User: The target is the pyrroloquinoline quinone biosynthesis peptide chaperone PqqD from Deinococcus.

Target sequence: MSLHLYRGARLRYDRTREQHVLLRAEEVTELNATAFEILSLCDGRSDAAVVAELLTRYPQADPAELAADVAEFLAEAQASQWIQRTEGTP

Starting nanobody, numbered sequentially rather than by an antibody scheme: QVQLVESGGGSAQPGGSLRLSCAVSGSTENAYGYGWFRQAPGKQRELVARIYRKFETINYADSVKGRFTISRDNGWNTVYLQSNSLKPEDSAVYYCNVNLLISSDGDSENYWGQGTQVTVSS

The two are predicted to dock like this:
């Protein structure tokens, strides 16, 4: 399964508020740094590839705990239509 | 099950403020999102604001961004909507909403309160 931002969603940085946001439809979602980082990795890669990239960035992180946090975030993001999944890897 | 009770609605003048509260009780261990929707007469229910539990990301409708602020207490027993700079077009019934994850695939279940009326005079 390949992760993508939901159809029409875009990540932006609001320089006035110093705030990462996801823009979709007529909605603005304020993102903390962790949420922005995970969503930025939803570029057609798999869930496992997202976790692998984060482990290279955070070598002191517990791999099992990081994987669980990412999985929970991605489940919430999919339910909220911030991301979508497609079959196959690009 | 989850029970939601809204309060704090009422009348305001344009430019005024109201603070809405939603008391949340019941089985909330799988709750991931808490929010506010509104419905004006003749219109569909629309998102106003939602806060997500794990990472506390916050989603606002464009029409309220910068004017409304969603927040919660430490135990997630109460969710608030601070509604500033109110306009007549903000007049609606406001509903509290809680989302629960029911599967790891992102399937969810929604719970709704009974609603509280907000009326901004024109």
């Amino acid at each position: 399964m390949s992760l993508h931002l939901y159809r029409g969603a875009r990540l932006r940085y609001d320089r006035t508020r110093e705030q990462h946001v996801l823009l979709r439809a007529e909605e603005v979602t304020e993102l903390n740094a962790t949420a922005f980082e995970i969503l930025s990795l939803c570029d057609g890669r798999s869930d496992a590839a997202v976790v692998a990239e984060l482990l290279t960035r955070y070598p002191q992180a517990d791999p099992a705990e990081l994987a669980a946090d990412v999985a929970e975030f991605l489940a919430e993001a999919q339910a909220s239509q911030w991301i979508q999944r497609t079959e196959g890897t690009p | 099950q989850v029970q939601l009770v809204e309060s704090g609605g009422g009348s305001a003048q344009p430019g005024g403020s109201l603070r809405l509260s939603c008391a949340v009780s019941g089985s909330t261990e799988n709750a991931y999102g808490y929010g506010w929707f509104r419905q004006a007469p003749g219109k569909q229910r629309e998102l106003v604001a939602r806060i997500y539990r794990k990472f506390e990301t916050i989603n606002y409708a464009d029409s309220v961004k910068g004017r409304f602020t969603i927040s919660r207490d430490n135990g997630w027993n109460t969710v608030y909507l601070q509604s500033n700079s109110l306009k007549p077009e903000d007049s609606a019934v406001y509903y509290c909403n809680v989302n629960l994850l029911i599967s790891s695939d992102g399937d969810s279940e929604n719970y709704w309160g009974q609603g509280t009326q907000v009326t901004v005079s024109s």

Advisor: All structures and binding outcomes here are predictions, with no experimental measurements behind them.

User: How would Tyr32Ile/Ile58Leu change the binder's engagement with the target?

Advisor: It weakens predicted engagement. CDR1 loses an aromatic ring and CDR2 exchanges one aliphatic shape for another. Neither this design nor the starting nanobody docks reliably, so contacts cannot explain the difference. The starting sequence remains the baseline.

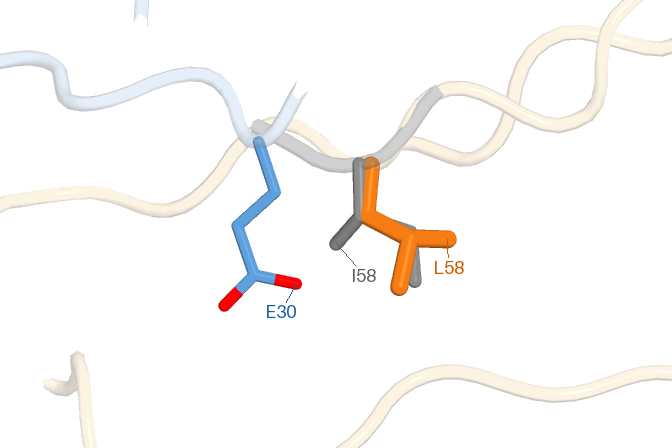
Ile58Leu with target Glu30; close-ups show old side chains in gray, new ones in orange and target residues in blue. Throughout, dashed lines are the polar contacts of just the one model drawn; some don't hold up in repeat predictions, and the text doesn't count them.

User: Compared with the baseline, does Ile58Trp/Leu101Phe have improved binding?

Advisor: No, predicted binding declines. Aliphatic residues in CDR2 and CDR3 both become larger aromatics, but the added hydrophobic surface brings no well-defined binding mode, leaving no contacts to interpret.

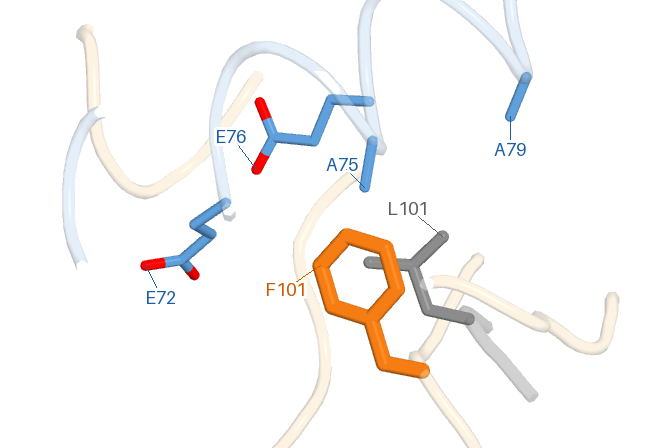
Leu101Phe with target Glu72, Ala75, Glu76 and Ala79.

User: Is Tyr52Phe/Ile58Tyr predicted to bind more strongly?

Advisor: Yes, it is predicted to bind more strongly, and a defined complex emerges. In CDR2, Phe52 rests against target Ser80 and Trp82, while Tyr58 forms a main-chain hydrogen bond with Glu30 on a target strand. That bond does not itself require tyrosine, and neither mutation can be credited alone. This design becomes the baseline.

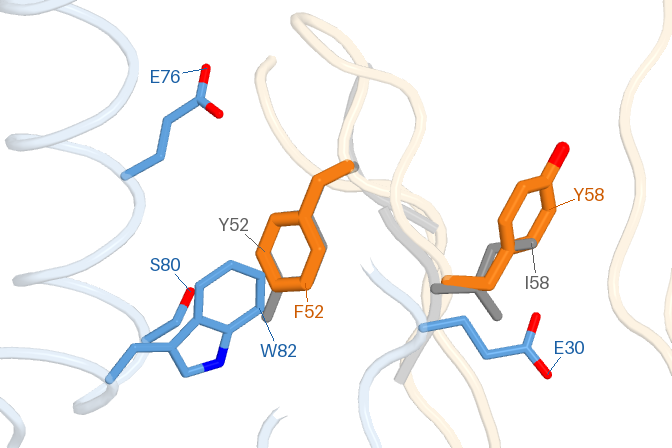
Tyr52Phe/Ile58Tyr with target Glu30, Glu76, Ser80 and Trp82.

User: Does Arg50Asn/Ser103Thr improve or worsen binding?

Advisor: It worsens predicted binding. In the baseline, CDR2's Arg50 only grazes target Ser80, and CDR3's Ser103 only grazes target Ala75. The mutant has no reliable placement, which such faint contacts do not readily explain.

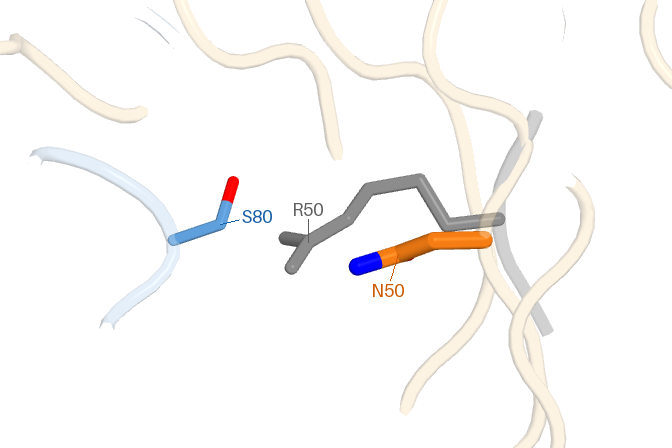
Arg50Asn with target Ser80.

User: Does Tyr32Lys/Gly106Ser give better affinity than the baseline?

Advisor: No, computed affinity is much poorer. Binder Tyr32 lies against Glu76 and Ala79 on a target helix, and CDR3's Gly106 skims target Ala75, Gln78 and Ala79. With the mutations, docking becomes uncertain. Lysine might seem a natural partner for glutamate, but it may be a poor substitute for a ring's flat surface.

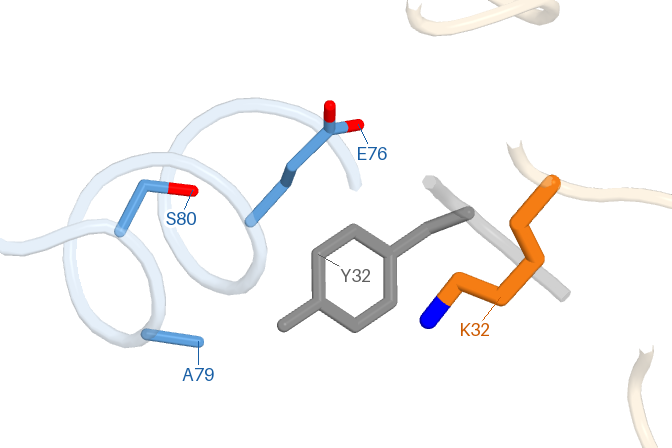
Tyr32Lys with target Glu76, Ala79 and Ser80.

User: How would Gly106Ile/Ser108Asp change engagement?

Advisor: It weakens modelled engagement. Both CDR3 residues sit at the interface's edge, with Ser108 just reaching target Ala79, and the mutant has no settled position. A branched side chain could restrict the loop, or the added negative charge could be unwelcome near an acidic helix.

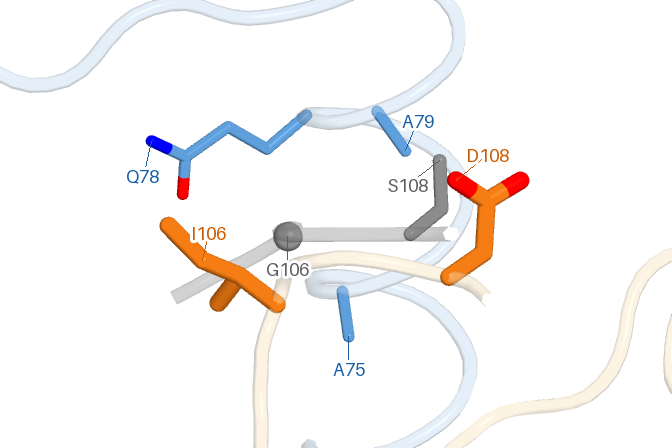
Gly106Ile/Ser108Asp with target Ala75, Gln78 and Ala79.

User: Against the baseline, does binding improve with Lys54Arg/Gly106Val?

Advisor: No, it is predicted to decline. CDR2's Lys54 forms salt bridges with target Asp69 and Glu72. Arginine keeps the charge, yet the complex is no longer well defined. Its broader tip may fit less well, or the cost may come from replacing binder Gly106.

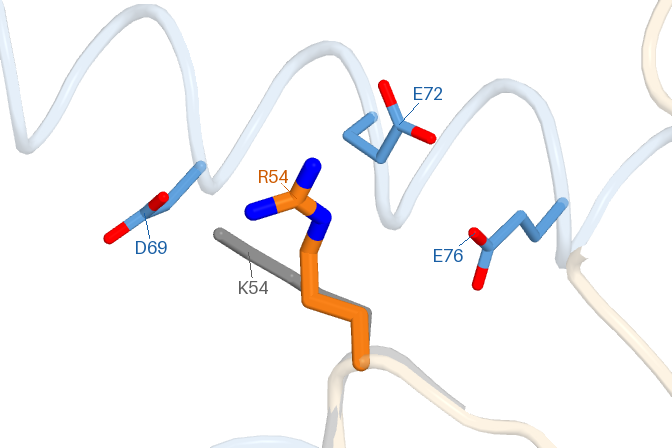
Lys54Arg with target Asp69, Glu72 and Glu76.

User: Is Tyr32Glu/Gly106Lys predicted to bind more strongly?

Advisor: No, it is predicted to bind far more weakly, with no dependable docking. The binder ring that lies against target Glu76 and Ala79 becomes a carboxylate, plausibly trading packing for repulsion. Lysine also puts a long, charged chain where binder Gly106 passes the helix.

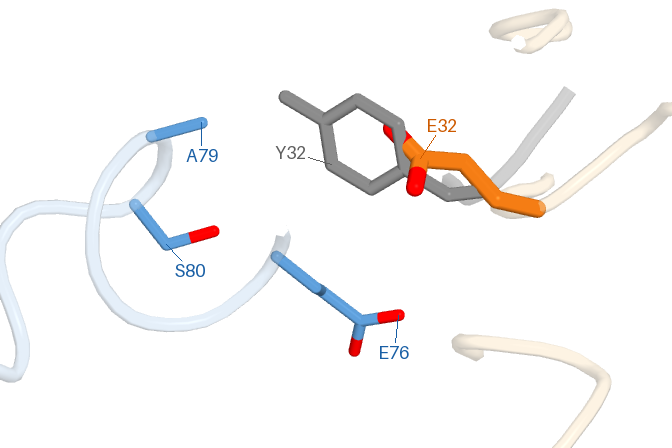
Tyr32Glu with target Glu76, Ala79 and Ser80.

User: Does Phe52Arg/Lys54Asn improve or worsen binding?

Advisor: It greatly worsens predicted binding. The binder gives up both the ring against target Ser80 and Trp82 and the charge paired with target Asp69 and Glu72. No clear binding mode survives, and either loss could be responsible.

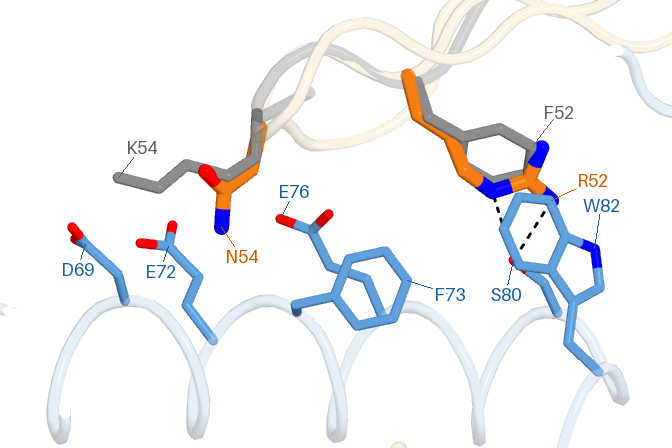
Phe52Arg/Lys54Asn with target Asp69, Glu72, Ser80 and Trp82.

User: Does Leu101Tyr/Gly106Met give better affinity than the baseline?

Advisor: No, expected affinity is poorer. Binder Leu101 nestles against target Ala75 and Glu76, with Gly106 brushing the same helix. Enlarging both may crowd CDR3 against that surface, though the mutant's placement is too uncertain to show a clash.

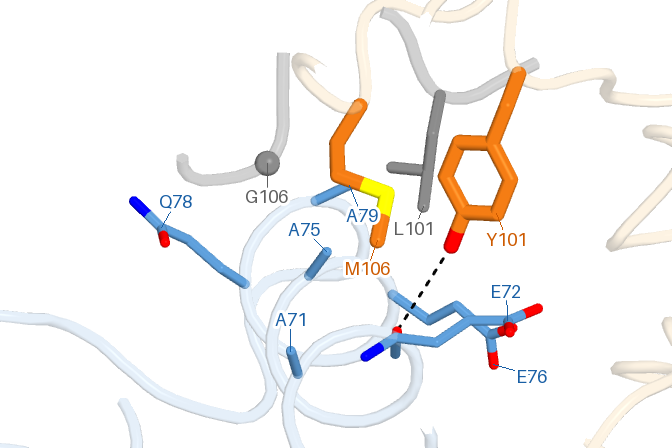
Leu101Tyr/Gly106Met with target Ala75, Glu76, Gln78 and Ala79.

User: How would Phe52Val/Phe55Ser change engagement?

Advisor: It sharply weakens predicted engagement. In the baseline, CDR2's Phe55 contacts target Thr34, Ile38 and Phe73, and its backbone hydrogen-bonds to target Asn32. This design removes that ring and the one beside target Trp82. The lost nonpolar surface may be why it fails to dock convincingly.

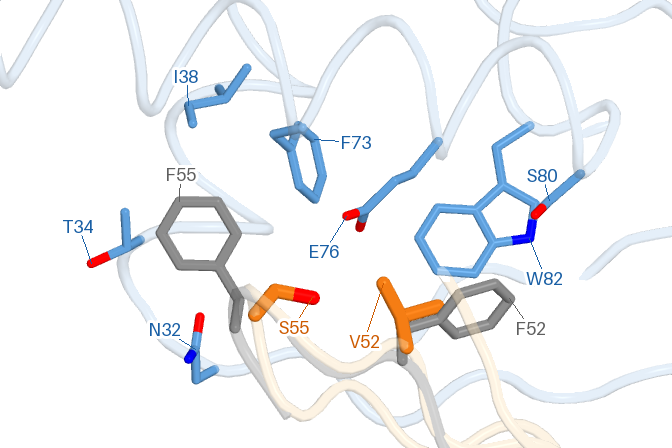
Phe52Val/Phe55Ser laid onto the earlier design's pose, with target Asn32, Phe73 and Trp82.

User: Compared with the baseline, does Tyr32Leu/Phe55Ser improve binding?

Advisor: No, computed binding declines steeply, and the binder's orientation is unresolved. Leucine keeps position 32 hydrophobic but may not match tyrosine's fit against target Glu76 and Ala79. Serine at binder position 55 again accompanies a large loss, although again it is not tested alone.

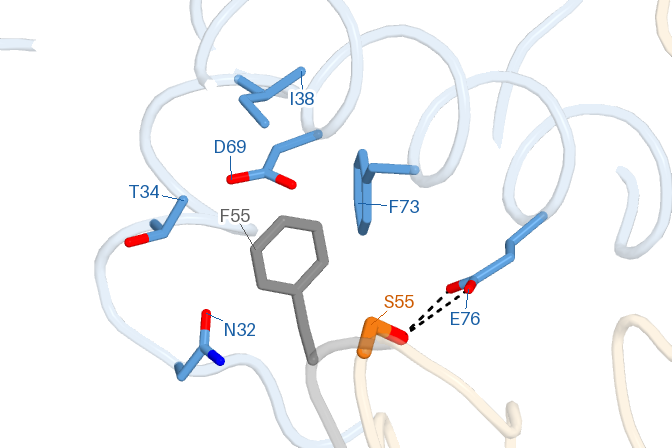
Phe55Ser with target Asn32, Thr34, Ile38 and Phe73.

User: Is Phe52Tyr/Phe55Gly/Asp105Gly predicted to bind more strongly?

Advisor: No, the prediction is far weaker binding, without a trustworthy complex. Binder position 52 stays aromatic, but Phe55's packing is removed. CDR3's Asp105 bonds to target Gln78 through its backbone, which glycine could do in principle. New glycines in both loops might, however, make this design too flexible.

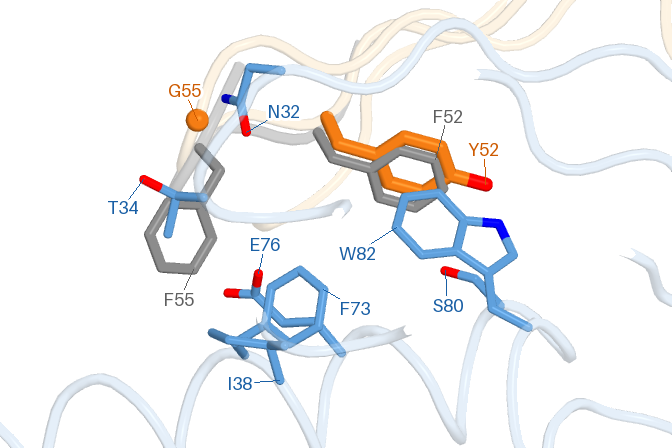
Phe52Tyr/Phe55Gly with target Asn32, Phe73, Ser80 and Trp82.

User: Does Phe55Tyr/Tyr58Asp improve or worsen binding?

Advisor: It worsens modelled binding considerably, leaving no clear docking. Tyrosine adds a hydroxyl to a ring that sits by nonpolar target Ile38 and Phe73. Aspartate puts a negative charge where the binder's backbone pairs with target Glu30. Either a buried hydroxyl or charge repulsion could be costly.

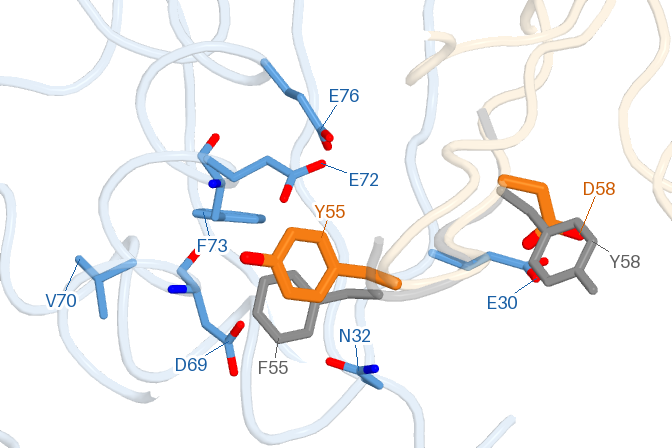
Phe55Tyr/Tyr58Asp laid onto the earlier design's pose, with target Glu30, Asn32 and Phe73.

User: Does Glu56Gly/Thr57Ile give better affinity than the baseline?

Advisor: Yes, predicted affinity is better. Where CDR2's Thr57 touches target Leu31, isoleucine reaches target Ala35, Phe73 and Trp82, a hydrophobic patch that plausibly suits it. Binder position 56 has no persistent contact either way, though glycine may ease the turn or help by removing charge near an acidic target.

Neighbors shift too. Binder Phe55 leaves target Thr34 and Ile38 for Glu72 and Glu76, and binder Lys54 stops packing against target Asp69. Both mutations enter the baseline.

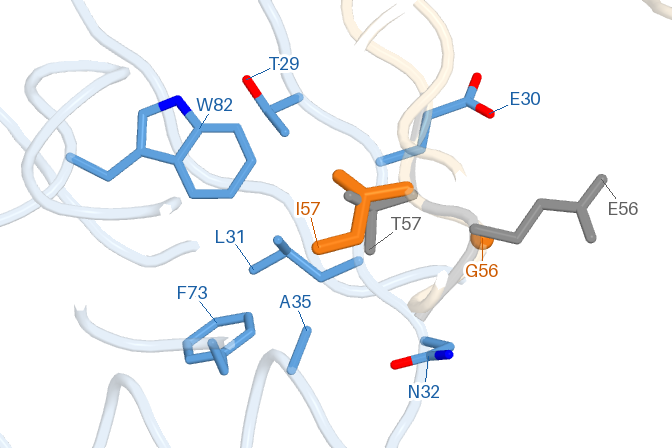
Glu56Gly/Thr57Ile with target Leu31, Ala35, Phe73 and Trp82.

User: How would Phe52Tyr/Phe55Gly/Ile102Thr change engagement?

Advisor: It greatly weakens computed engagement, and the binder loses its defined placement. Glycine removes the ring lying against target Glu72, Phe73 and Glu76, while tyrosine adds a hydroxyl near target Trp82. CDR3's Ile102 has no lasting contact to lose. Reduced packing may matter in this sequence, but the effects cannot be separated.

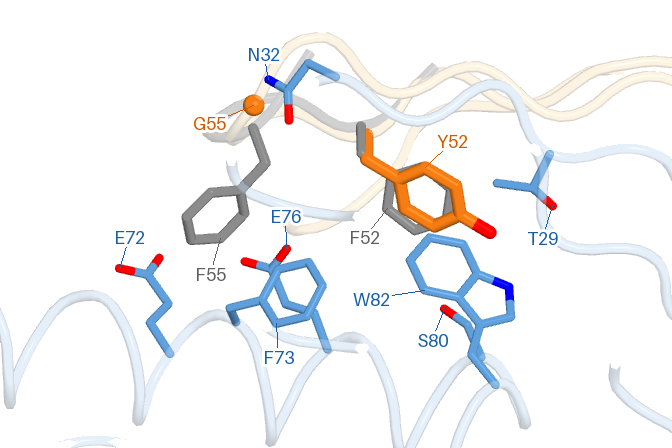
Phe52Tyr/Phe55Gly laid onto the earlier design's pose, with target Glu72, Phe73, Glu76 and Trp82.

User: Compared with the baseline, does Phe52Tyr/Leu100Val/Asp105Tyr improve binding?

Advisor: Yes, predicted binding improves. The restored Tyr52 keeps the contact with target Trp82 and both touches and hydrogen-bonds to target Ser80, suggesting its hydroxyl has a useful partner. In CDR3, position 100 makes no sustained contact before or after, and position 105 keeps its backbone bond to target Gln78 while shedding a negative charge. Any of these could contribute, and all three join the baseline.

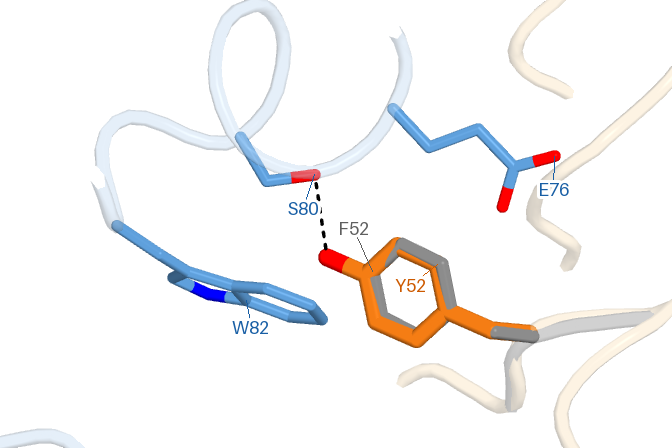
Phe52Tyr with target Glu76, Ser80 and Trp82.

User: Is Phe55Leu/Leu101Ser/Gly106Pro predicted to bind more strongly?

Advisor: No, it is expected to bind much more weakly, and no reliable complex forms in the model. Leucine reshapes the side chain facing target Glu72, Phe73 and Glu76. Serine removes nonpolar bulk from beside target Ala75 and Glu76, and proline constrains the CDR3 backbone. Together they may undo the fit along the helix.

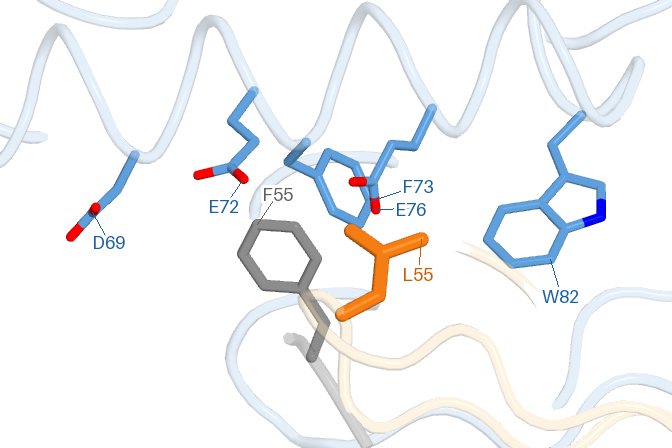
Phe55Leu with target Glu72, Phe73 and Glu76.

User: Does Phe55Gly/Ile102Thr improve or worsen binding?

Advisor: It greatly improves predicted binding and becomes the baseline. Binder Gly55 gives up the ring's packing but keeps the backbone bond to target Asn32, and position 102 still has no regular contact. Binder Lys54 trades its salt bridge with target Asp69 for one with Glu76 and now lies against target Phe73 and Glu76, perhaps using space the ring vacates. Binder Ile57 loses touch with target Ala35 and Phe73.

The earlier Phe52Tyr/Phe55Gly/Ile102Thr design, which fares so poorly, differs from this one only in lacking Leu100Val/Asp105Tyr. The benefit therefore appears to depend on that CDR3 background, for reasons the contacts do not reveal.

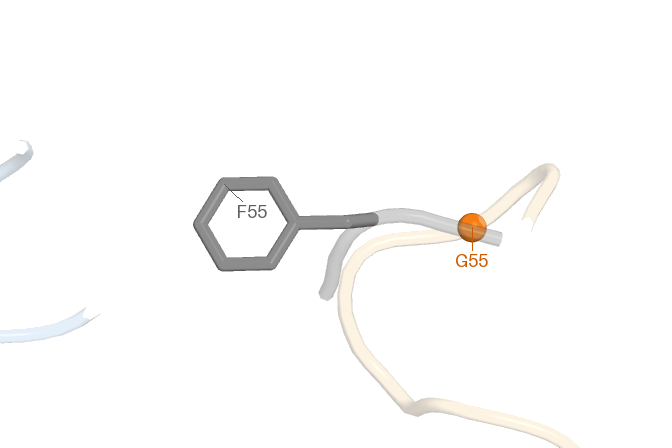
Phe55Gly with the old binder laid onto the new pose and no target residue close enough to draw.

User: Which design is best overall?

Advisor: This latest one, predicted to bind far better than the start. It carries Phe55Gly/Glu56Gly/Thr57Ile/Ile58Tyr/Leu100Val/Ile102Thr/Asp105Tyr and has a confidently modelled interface.

Final sequence: QVQLVESGGGSAQPGGSLRLSCAVSGSTENAYGYGWFRQAPGKQRELVARIYRKGGIYNYADSVKGRFTISRDNGWNTVYLQSNSLKPEDSAVYYCNVNVLTSSYGDSENYWGQGTQVTVSS

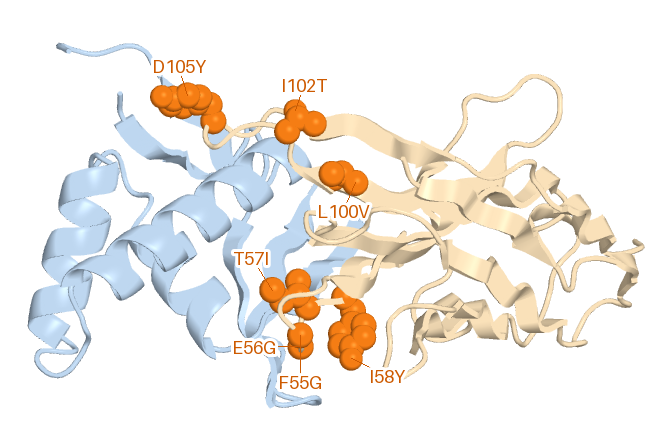
The whole final complex, with the target pale blue, the binder pale orange and side chains that differ from the start as orange spheres.

User: What does this target want from a binder?

Advisor: The predictions favor backbone pairing along a target strand and its flanking loops. Binder Gly56, Tyr58, Tyr60 and Asp62 pair with target Asn32, Glu30, Val28 and Glu26, respectively. Binder Asn59 adds hydrogen bonds to target Val28 and Thr29, while framework Leu47 touches target Glu27 and framework Lys65 forms a salt bridge with target Glu30.

Around the helix, they favor binder Tyr52, an aromatic with a hydroxyl, at target Ser80 and Trp82, with hydrophobic Ile57 against the same tryptophan. Binder Lys54 supplies positive charge to target Glu72 and Glu76, and the binder's aromatic Tyr32 and aliphatic Leu101 cover the helix surface.

They disfavor charged residues at binder position 32, aspartate at 58, losing the ring at 52, and replacing Lys54, Leu101 or Gly106, though all of this rests on combined mutations. At position 55, they favor glycine only in the design that also carries Val100 and Tyr105, so those residues are best kept together.